# Design review: a minibinder against a putative addiction module antidote protein from Duganella lactea

The binder covered an extended loop near the target's N-terminus and an adjoining helical surface, where aromatic side chains lay among polar and charged ones. The target was a putative addiction module antidote protein from Duganella lactea, possibly a single domain of it.

Target sequence: MPDYHPYDFAAALVDAASIKTFLSEALQPGDMRYFSAALTIVGRSKGITELAVKTALPHEQIAAALTAPDNLRSATTCAILQAIGLQLHPSSAS

Starting binder, 94 residues: GLDKVKTVEDALALVKQRGEEFLAAVRRWKEAFRGRLGSPEAQAVLNAIFQRFSDFNLALGKRLKEKGFSREDIAKVVAAAPRYQYLAEQLANN

In silico complex, binder last:
Amino acid sequence: MPDYHPYDFAAALVDAASIKTFLSEALQPGDMRYFSAALTIVGRSKGITELAVKTALPHEQIAAALTAPDNLRSATTCAILQAIGLQLHPSSAS
Amino acid sequence: GLDKVKTVEDALALVKQRGEEFLAAVRRWKEAFRGRLGSPEAQAVLNAIFQRFSDFNLALGKRLKEKGFSREDIAKVVAAAPRYQYLAEQLANN
Repeated sequence: MPDYHPYDFAAALVDAASIKTFLSEALQPGDMRYFSAALTIVGRSKGITELAVKTALPHEQIAAALTAPDNLRSATTCAILQAIGLQLHPSSAS
Repeated sequence: GLDKVKTVEDALALVKQRGEEFLAAVRRWKEAFRGRLGSPEAQAVLNAIFQRFSDFNLALGKRLKEKGFSREDIAKVVAAAPRYQYLAEQLANN
């Protein structure tokens, strides 16, 4: 549809702190299908550059992992969440 | 509307209000075009509904930056809106 231009939520995600806040809020409803969609938004964001520094992972690897359909099961996703201090489930992190 | 937003709580309440109106508009669209959701007329109306929510989110984000909200507070407000778009897409496709 030529007239519809979705708002780019990724544009606000410019650093690790903004990404942490975004994902923390996206996690609160407990809907993991939605949280997976939120990860794809992070995967398109400029804030990935700082995540790459924090994790010592290539920017492209992070973007690919976060935008993948199975991003909740990716070891790269787990490393990203750990690096910013988030857990998908407290018992699974221990 | 936007010029009345003074706090993060004001912005979150506005996102909630506009998000709920967005979902209601998609529900009304689905009823109005039952049996012909794929028609050019139905799709044009649906695109307008989605574009209106997209325009609101863009305008809100710009206004929060102008008002000097921190990156963390902007991220919190931004995080509240994508779930409404996700739910609207689920409603429109099912």

All structures and binding outcomes here were computed, and none was checked by experiment.

In the starting model, binder helix 2 followed the target's loop, with Gln51 and Ser54 hydrogen bonding to the target's backbone. Binder helix 3 crossed target Phe9, Phe22 and Tyr34, and binder Arg71 formed a salt bridge with target Asp15. Each mutant carried one replacement and was compared with the best design so far.

## The outskirts of the interface

With binder glutamine 43 changed to leucine, the predicted bond with the target was far weaker than in the starting design. Gln43 had made no steady target contact, yet the mutant could not be placed on the target with confidence. The contacts did not explain this loss, and glutamine stayed.

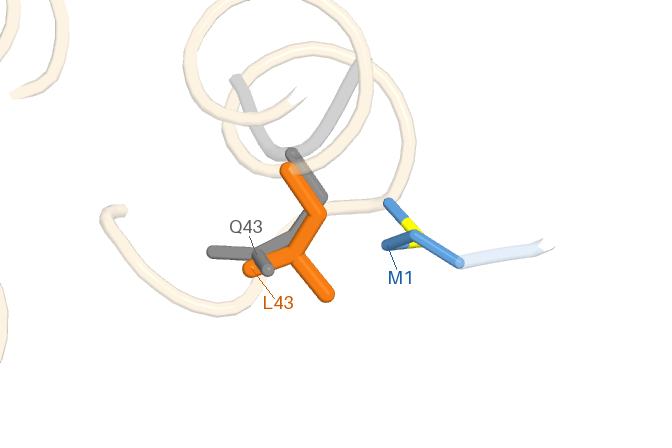
Glutamine 43 to leucine, overlaid on the earlier pose near target Met1, with the old side chain gray, the new one orange and target residues blue. These views use one predicted model apiece and draw its polar contacts as dashes; the discussion ignores those that don't recur across predictions.

Grafting alanine 75 to threonine onto the starting design improved its predicted grip. Both side chains rested against target Ser18 and Thr21, although binder Val78 lost its contact with target Ala12. Threonine adds a methyl and a hydroxyl, which may have fitted this small, partly polar patch more fully. This mutant became the best design so far.

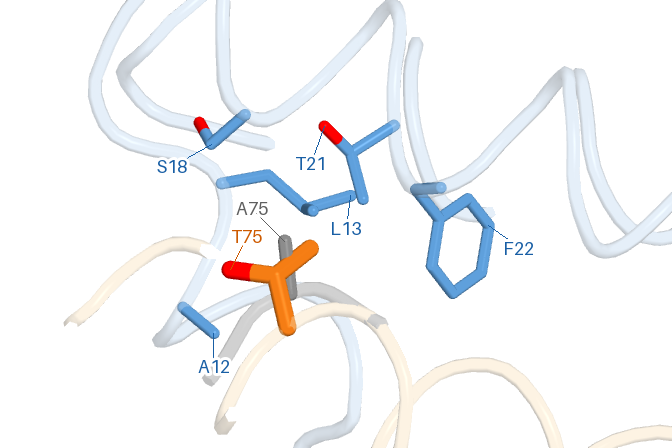
Alanine 75 to threonine, among target Ala12, Leu13, Ser18, Thr21 and Phe22.

## Along target Tyr4, Tyr7 and Phe9

Phenylalanine 50 to lysine was predicted to leave binding about unchanged. Lysine lay against target Tyr4 as the ring had, presumably through its hydrocarbon stem. Binder Asn47 gained contact with that tyrosine, while binder Gln85 lost its hydrogen bond to it. Phe50 was kept.

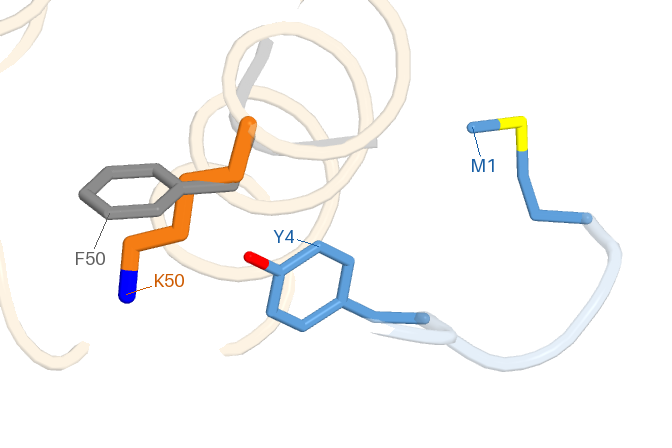
Phenylalanine 50 to lysine, beside target Met1 and Tyr4.

Alanine 81 to arginine on the binder sent predicted binding sharply down. Alanine had touched target Phe9; arginine kept that contact and added both packing and a hydrogen bond with target Tyr7. These gains did not account for the outcome, though confining a long, charged side chain beside aromatic rings may have cost more than it returned. Ala81 stayed.

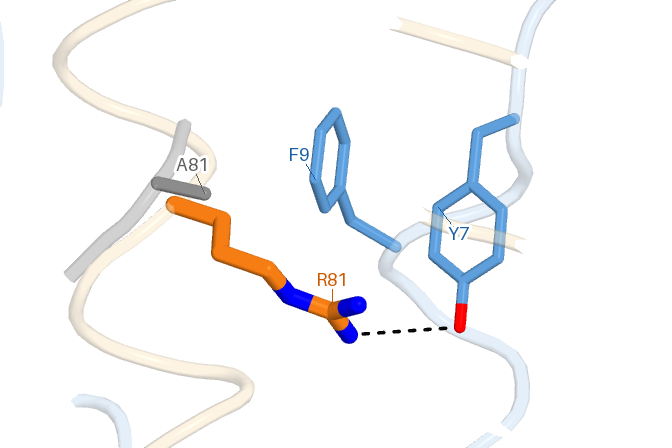
Alanine 81 to arginine, with target Tyr7 and Phe9.

In the phenylalanine 50 to methionine mutant, the modelled bond was about as strong as in the best design so far. The flexible, nonpolar methionine preserved the contact with target Tyr4. Together with the lysine result, this suggested that the position did not need an aromatic ring. The replacement was not carried forward.

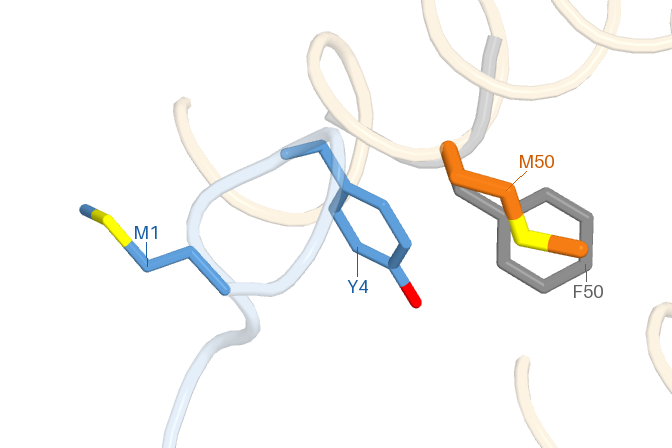
Phenylalanine 50 to methionine, beside target Met1 and Tyr4.

Introducing asparagine 57 to aspartate greatly loosened the predicted grip. Asparagine had sat against target Tyr7 and Phe9, whereas aspartate only grazed Phe9. Binder Ser54 also lost its hydrogen bond to the backbone of target His5, and binder Gln51 and Gln85 lost their packing against target Tyr4 and Phe9, respectively. The two side chains are nearly the same shape, so a negative charge on an aromatic surface was the likely cause. Asn57 was retained.

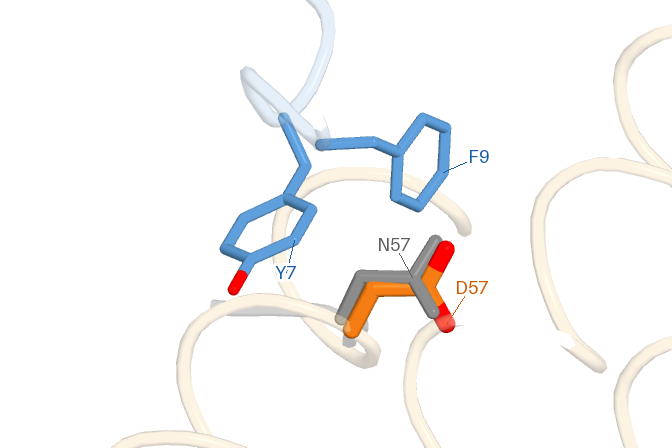
Asparagine 57 to aspartate, with target Tyr7 and Phe9.

Valine 78 to alanine was predicted to weaken binding. Valine had only brushed target Tyr7 and Phe9, while alanine settled against Phe9, as did binder Thr75 and Ala79. Meanwhile Thr75 left target Ser18 and Thr21, and binder Lys76 left target Glu25. Valine may have acted as a spacer that kept helix 3 properly seated, and it was kept.

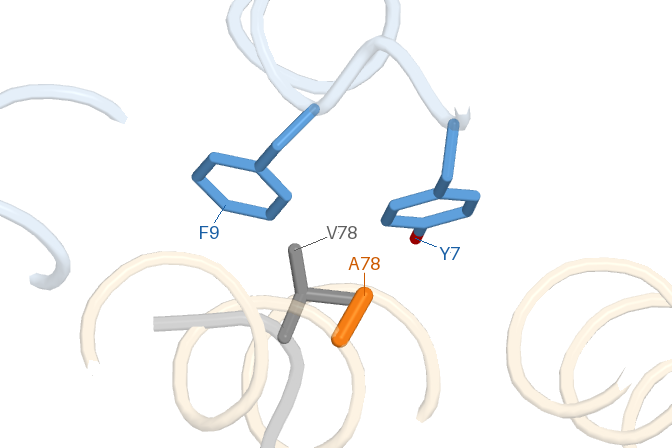
Valine 78 to alanine, near target Tyr7 and Phe9.

## The ends of binder helix 3

Glutamate 89 to serine brought predicted binding down. Glutamate had made marginal contact with target Tyr4, and serine made no lasting contact with the target, although binder Asn47 now reached Tyr4. So small a change in contacts offered little explanation. Glu89 stayed.

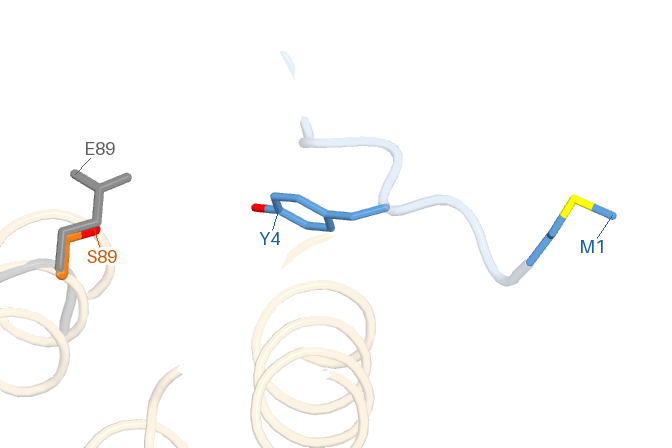
Glutamate 89 to serine, with target Met1 and Tyr4.

In the glutamate 72 to lysine mutant, the computed bond was about as strong as in the best design so far. Either side chain merely skimmed target Thr21. Tolerance of a charge reversal suggested a position facing mostly solvent. The replacement was set aside.

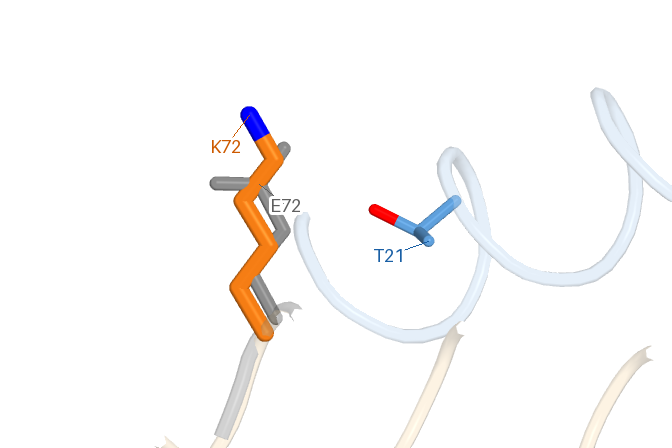
Glutamate 72 to lysine, near target Thr21.

Grafting glutamate 89 to aspartate onto the best design so far loosened its predicted grip severely. Where glutamate had lightly touched target Tyr4, the mutant gave no reliable bound arrangement. Aspartate keeps the charge, so charge alone was evidently not enough. Both replacements here were shorter than glutamate, hinting that reach mattered, but the contacts did not show why aspartate fared worse than serine. Glu89 again stayed.

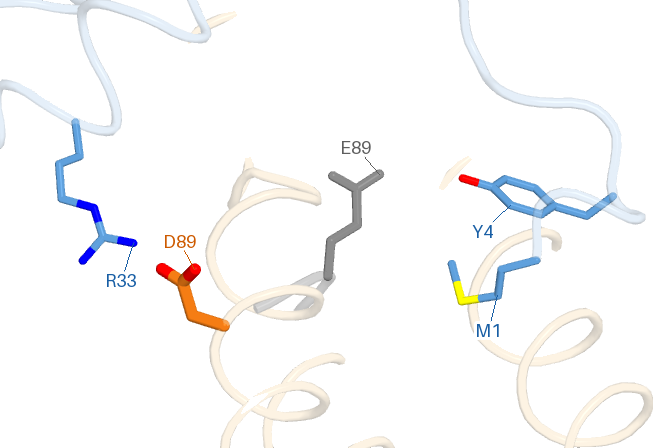
Glutamate 89 to aspartate, overlaid on the earlier pose with target Met1, Tyr4 and Arg33.

## Polar surfaces at target Thr21 and His5

Threonine 75 to histidine was predicted to weaken binding greatly. Threonine had contacted both Ser18 and Thr21 of the target, while histidine kept only Ser18. The imidazole ring was probably too bulky for a site where the modest step up from alanine had helped. Thr75 was retained.

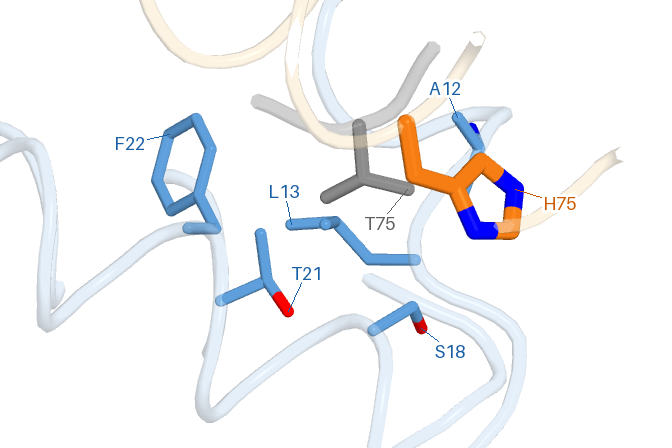
Threonine 75 to histidine, among target Ala12, Leu13, Ser18, Thr21 and Phe22.

Glutamine 51 to leucine on the binder took predicted binding far down. Glutamine had lain against target Tyr4 and His5 and hydrogen bonded to the His5 backbone; with leucine, the binder's placement became uncertain. Leucine's side chain cannot make that bond, but without a dependable model the cause remained open. Gln51 was kept.

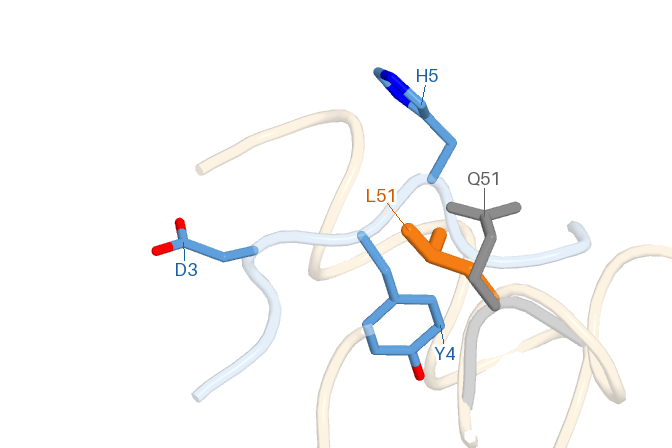
Glutamine 51 to leucine, overlaid on the earlier pose with target Asp3, Tyr4 and His5.

In the glutamate 72 to serine mutant, the predicted bond roughly matched that of the best design so far. The faint contact with target Thr21 disappeared at no evident cost, again suggesting that this side chain contributed little. Glu72 remained.

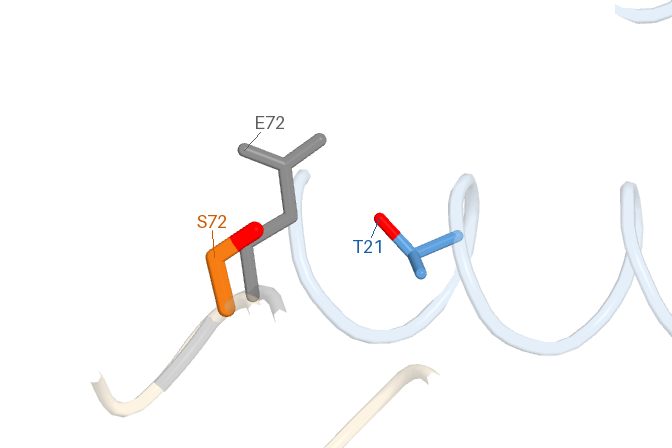
Glutamate 72 to serine, near target Thr21.

## Around target Phe22, Glu25 and Tyr34

Introducing alanine 79 to glycine loosened the modelled grip. Alanine had nestled against target Phe22 and Glu25, whereas glycine scarcely reached target Phe22 and Tyr34. Binder Val78 gained contact with target Tyr7, but this did not compensate. Both the missing methyl and glycine's poor helix propensity could have contributed. Ala79 stayed.

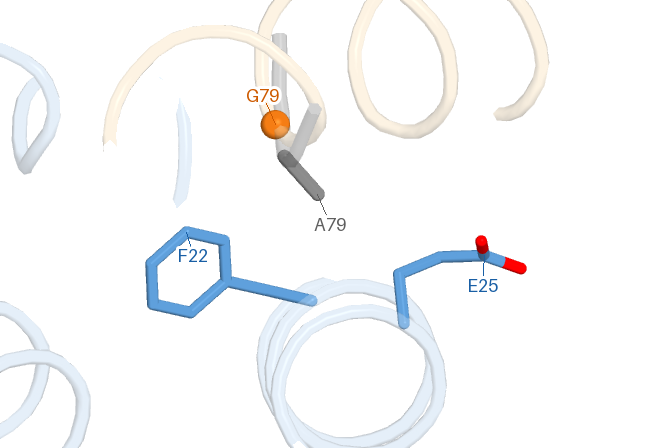
Alanine 79 to glycine, with target Phe22 and Glu25.

Proline 82 to phenylalanine was predicted to strengthen binding. Proline had contacted target Phe9, Phe22, Tyr34 and Ile41; phenylalanine kept these and extended to target Ala37 and Ala38. Binder Arg71 gained packing against target Val14 and Ser18, and binder Val78 gained contact with target Phe9 as binder Ala81 lost it. The ring probably filled a hydrophobic pocket that proline had only partly occupied, and removing a proline may also have steadied helix 3. This mutant, which also carried Thr75, became the best design so far.

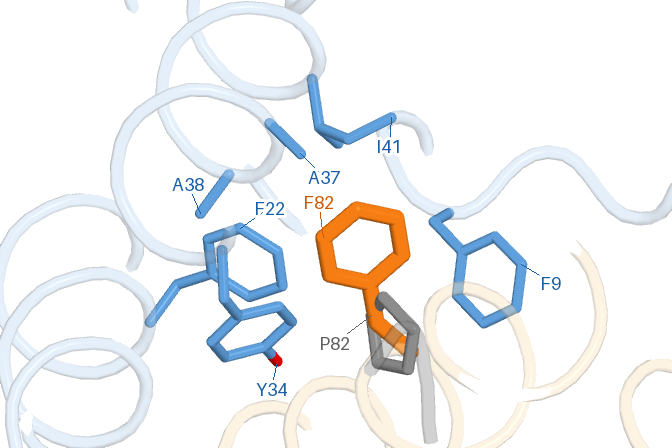
Proline 82 to phenylalanine, among target Phe9, Phe22, Tyr34, Ala37, Ala38 and Ile41.

Lysine 76 to tyrosine left predicted binding essentially flat. Tyrosine kept lysine's contact with target Glu25 and added target Thr21. However, binder Arg71 parted from target Ser18, and binder Arg83 lost a salt bridge with target Asp31. The gain and losses may have cancelled, and Lys76 was kept.

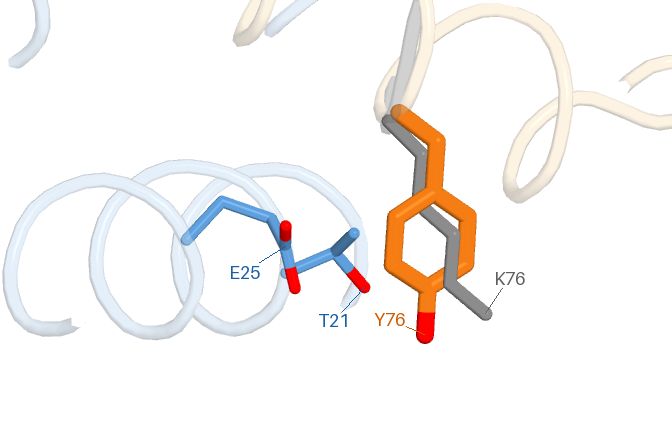
Lysine 76 to tyrosine, beside target Thr21 and Glu25.

In the alanine 79 to valine mutant, the bond was expected to be about as strong as in the best design so far. Valine held the contacts with target Phe22 and Glu25 and reached target Ala26, while binder Arg83 lost a backbone hydrogen bond with target Tyr34. Read alongside glycine, this suggested that a methyl was sufficient and a little more bulk was tolerated. Ala79 remained.

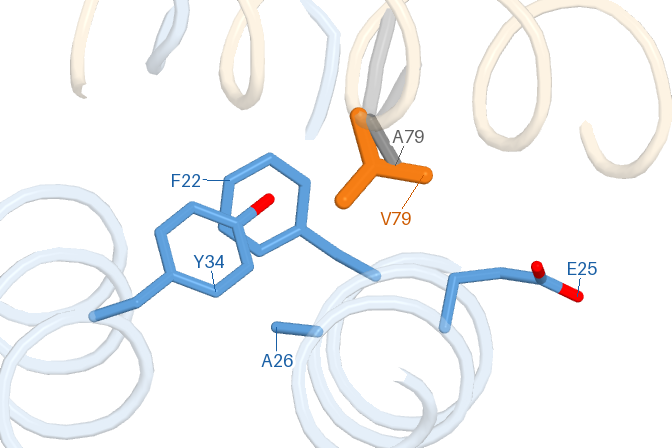
Alanine 79 to valine, with target Phe22, Glu25, Ala26 and Tyr34.

## The target's N-terminal loop

Grafting glutamine 51 to phenylalanine onto the best design so far left its predicted grip about unchanged. The ring leaned on target Tyr4 but gave up glutamine's packing and hydrogen bond with target His5. Binder Phe50 and Ser54 lost contact with Tyr4, and Ser54 lost its own bond to the His5 backbone. A missing hydrogen bond therefore seemed insufficient to explain the leucine result. Aromatic packing may have compensated here, or binder Phe82, absent from the leucine mutant, may have made the interface more forgiving. Gln51 was retained.

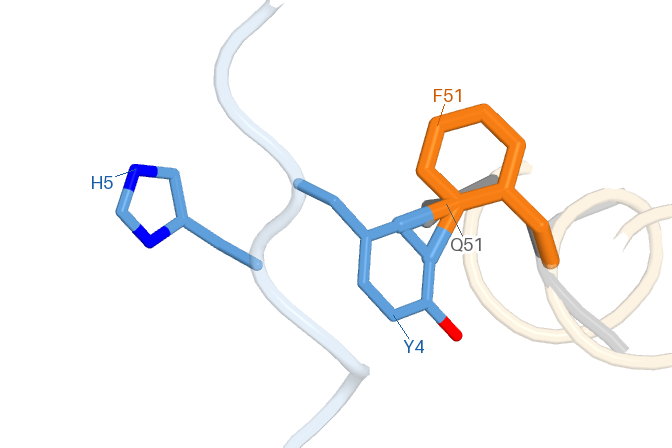
Glutamine 51 to phenylalanine, beside target Tyr4 and His5.

## The interface as a whole

The best design overall combined alanine 75 to threonine with proline 82 to phenylalanine. It was predicted to bind far better than the starting design, and its interface was modelled with confidence.

Final sequence: GLDKVKTVEDALALVKQRGEEFLAAVRRWKEAFRGRLGSPEAQAVLNAIFQRFSDFNLALGKRLKEKGFSREDITKVVAAAFRYQYLAEQLANN

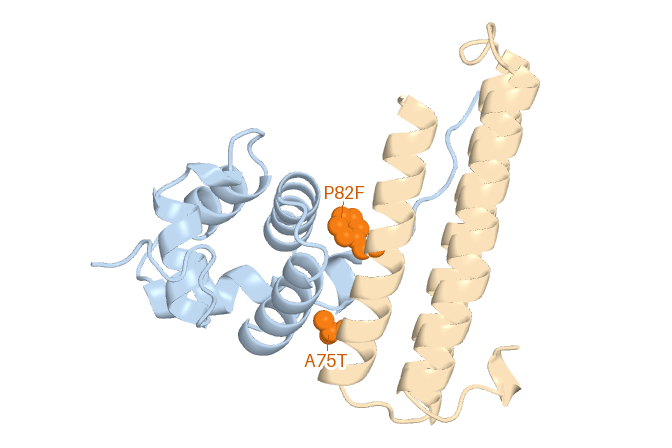
The final complex, with the target pale blue, the binder pale orange and the side chains that differ from the start as orange spheres.

On binder helix 3, the predictions favored a large hydrophobic ring at position 82, in the pocket lined by target Phe9, Phe22 and Tyr34, and a compact threonine at 75 against target Ser18 and Thr21. Around these they preferred valine at 78, alanine or valine at 79, alanine at 81 and glutamate at 89. On helix 2 they favored neutral asparagine at 57 and accepted glutamine or phenylalanine at 51. Binder Ser54, Arg71, Arg83 and Gln85 supplied hydrogen bonds or salt bridges in the final model, though none was tested by replacement. Binder positions 50, 72 and 76 tolerated the replacements tried.

The predictions disfavored charge beside target Tyr7 and Phe9, whether aspartate at binder position 57 or arginine at 81. They also went against histidine at 75, shorter side chains at 78, 79 and 89, and leucine at 43 or 51.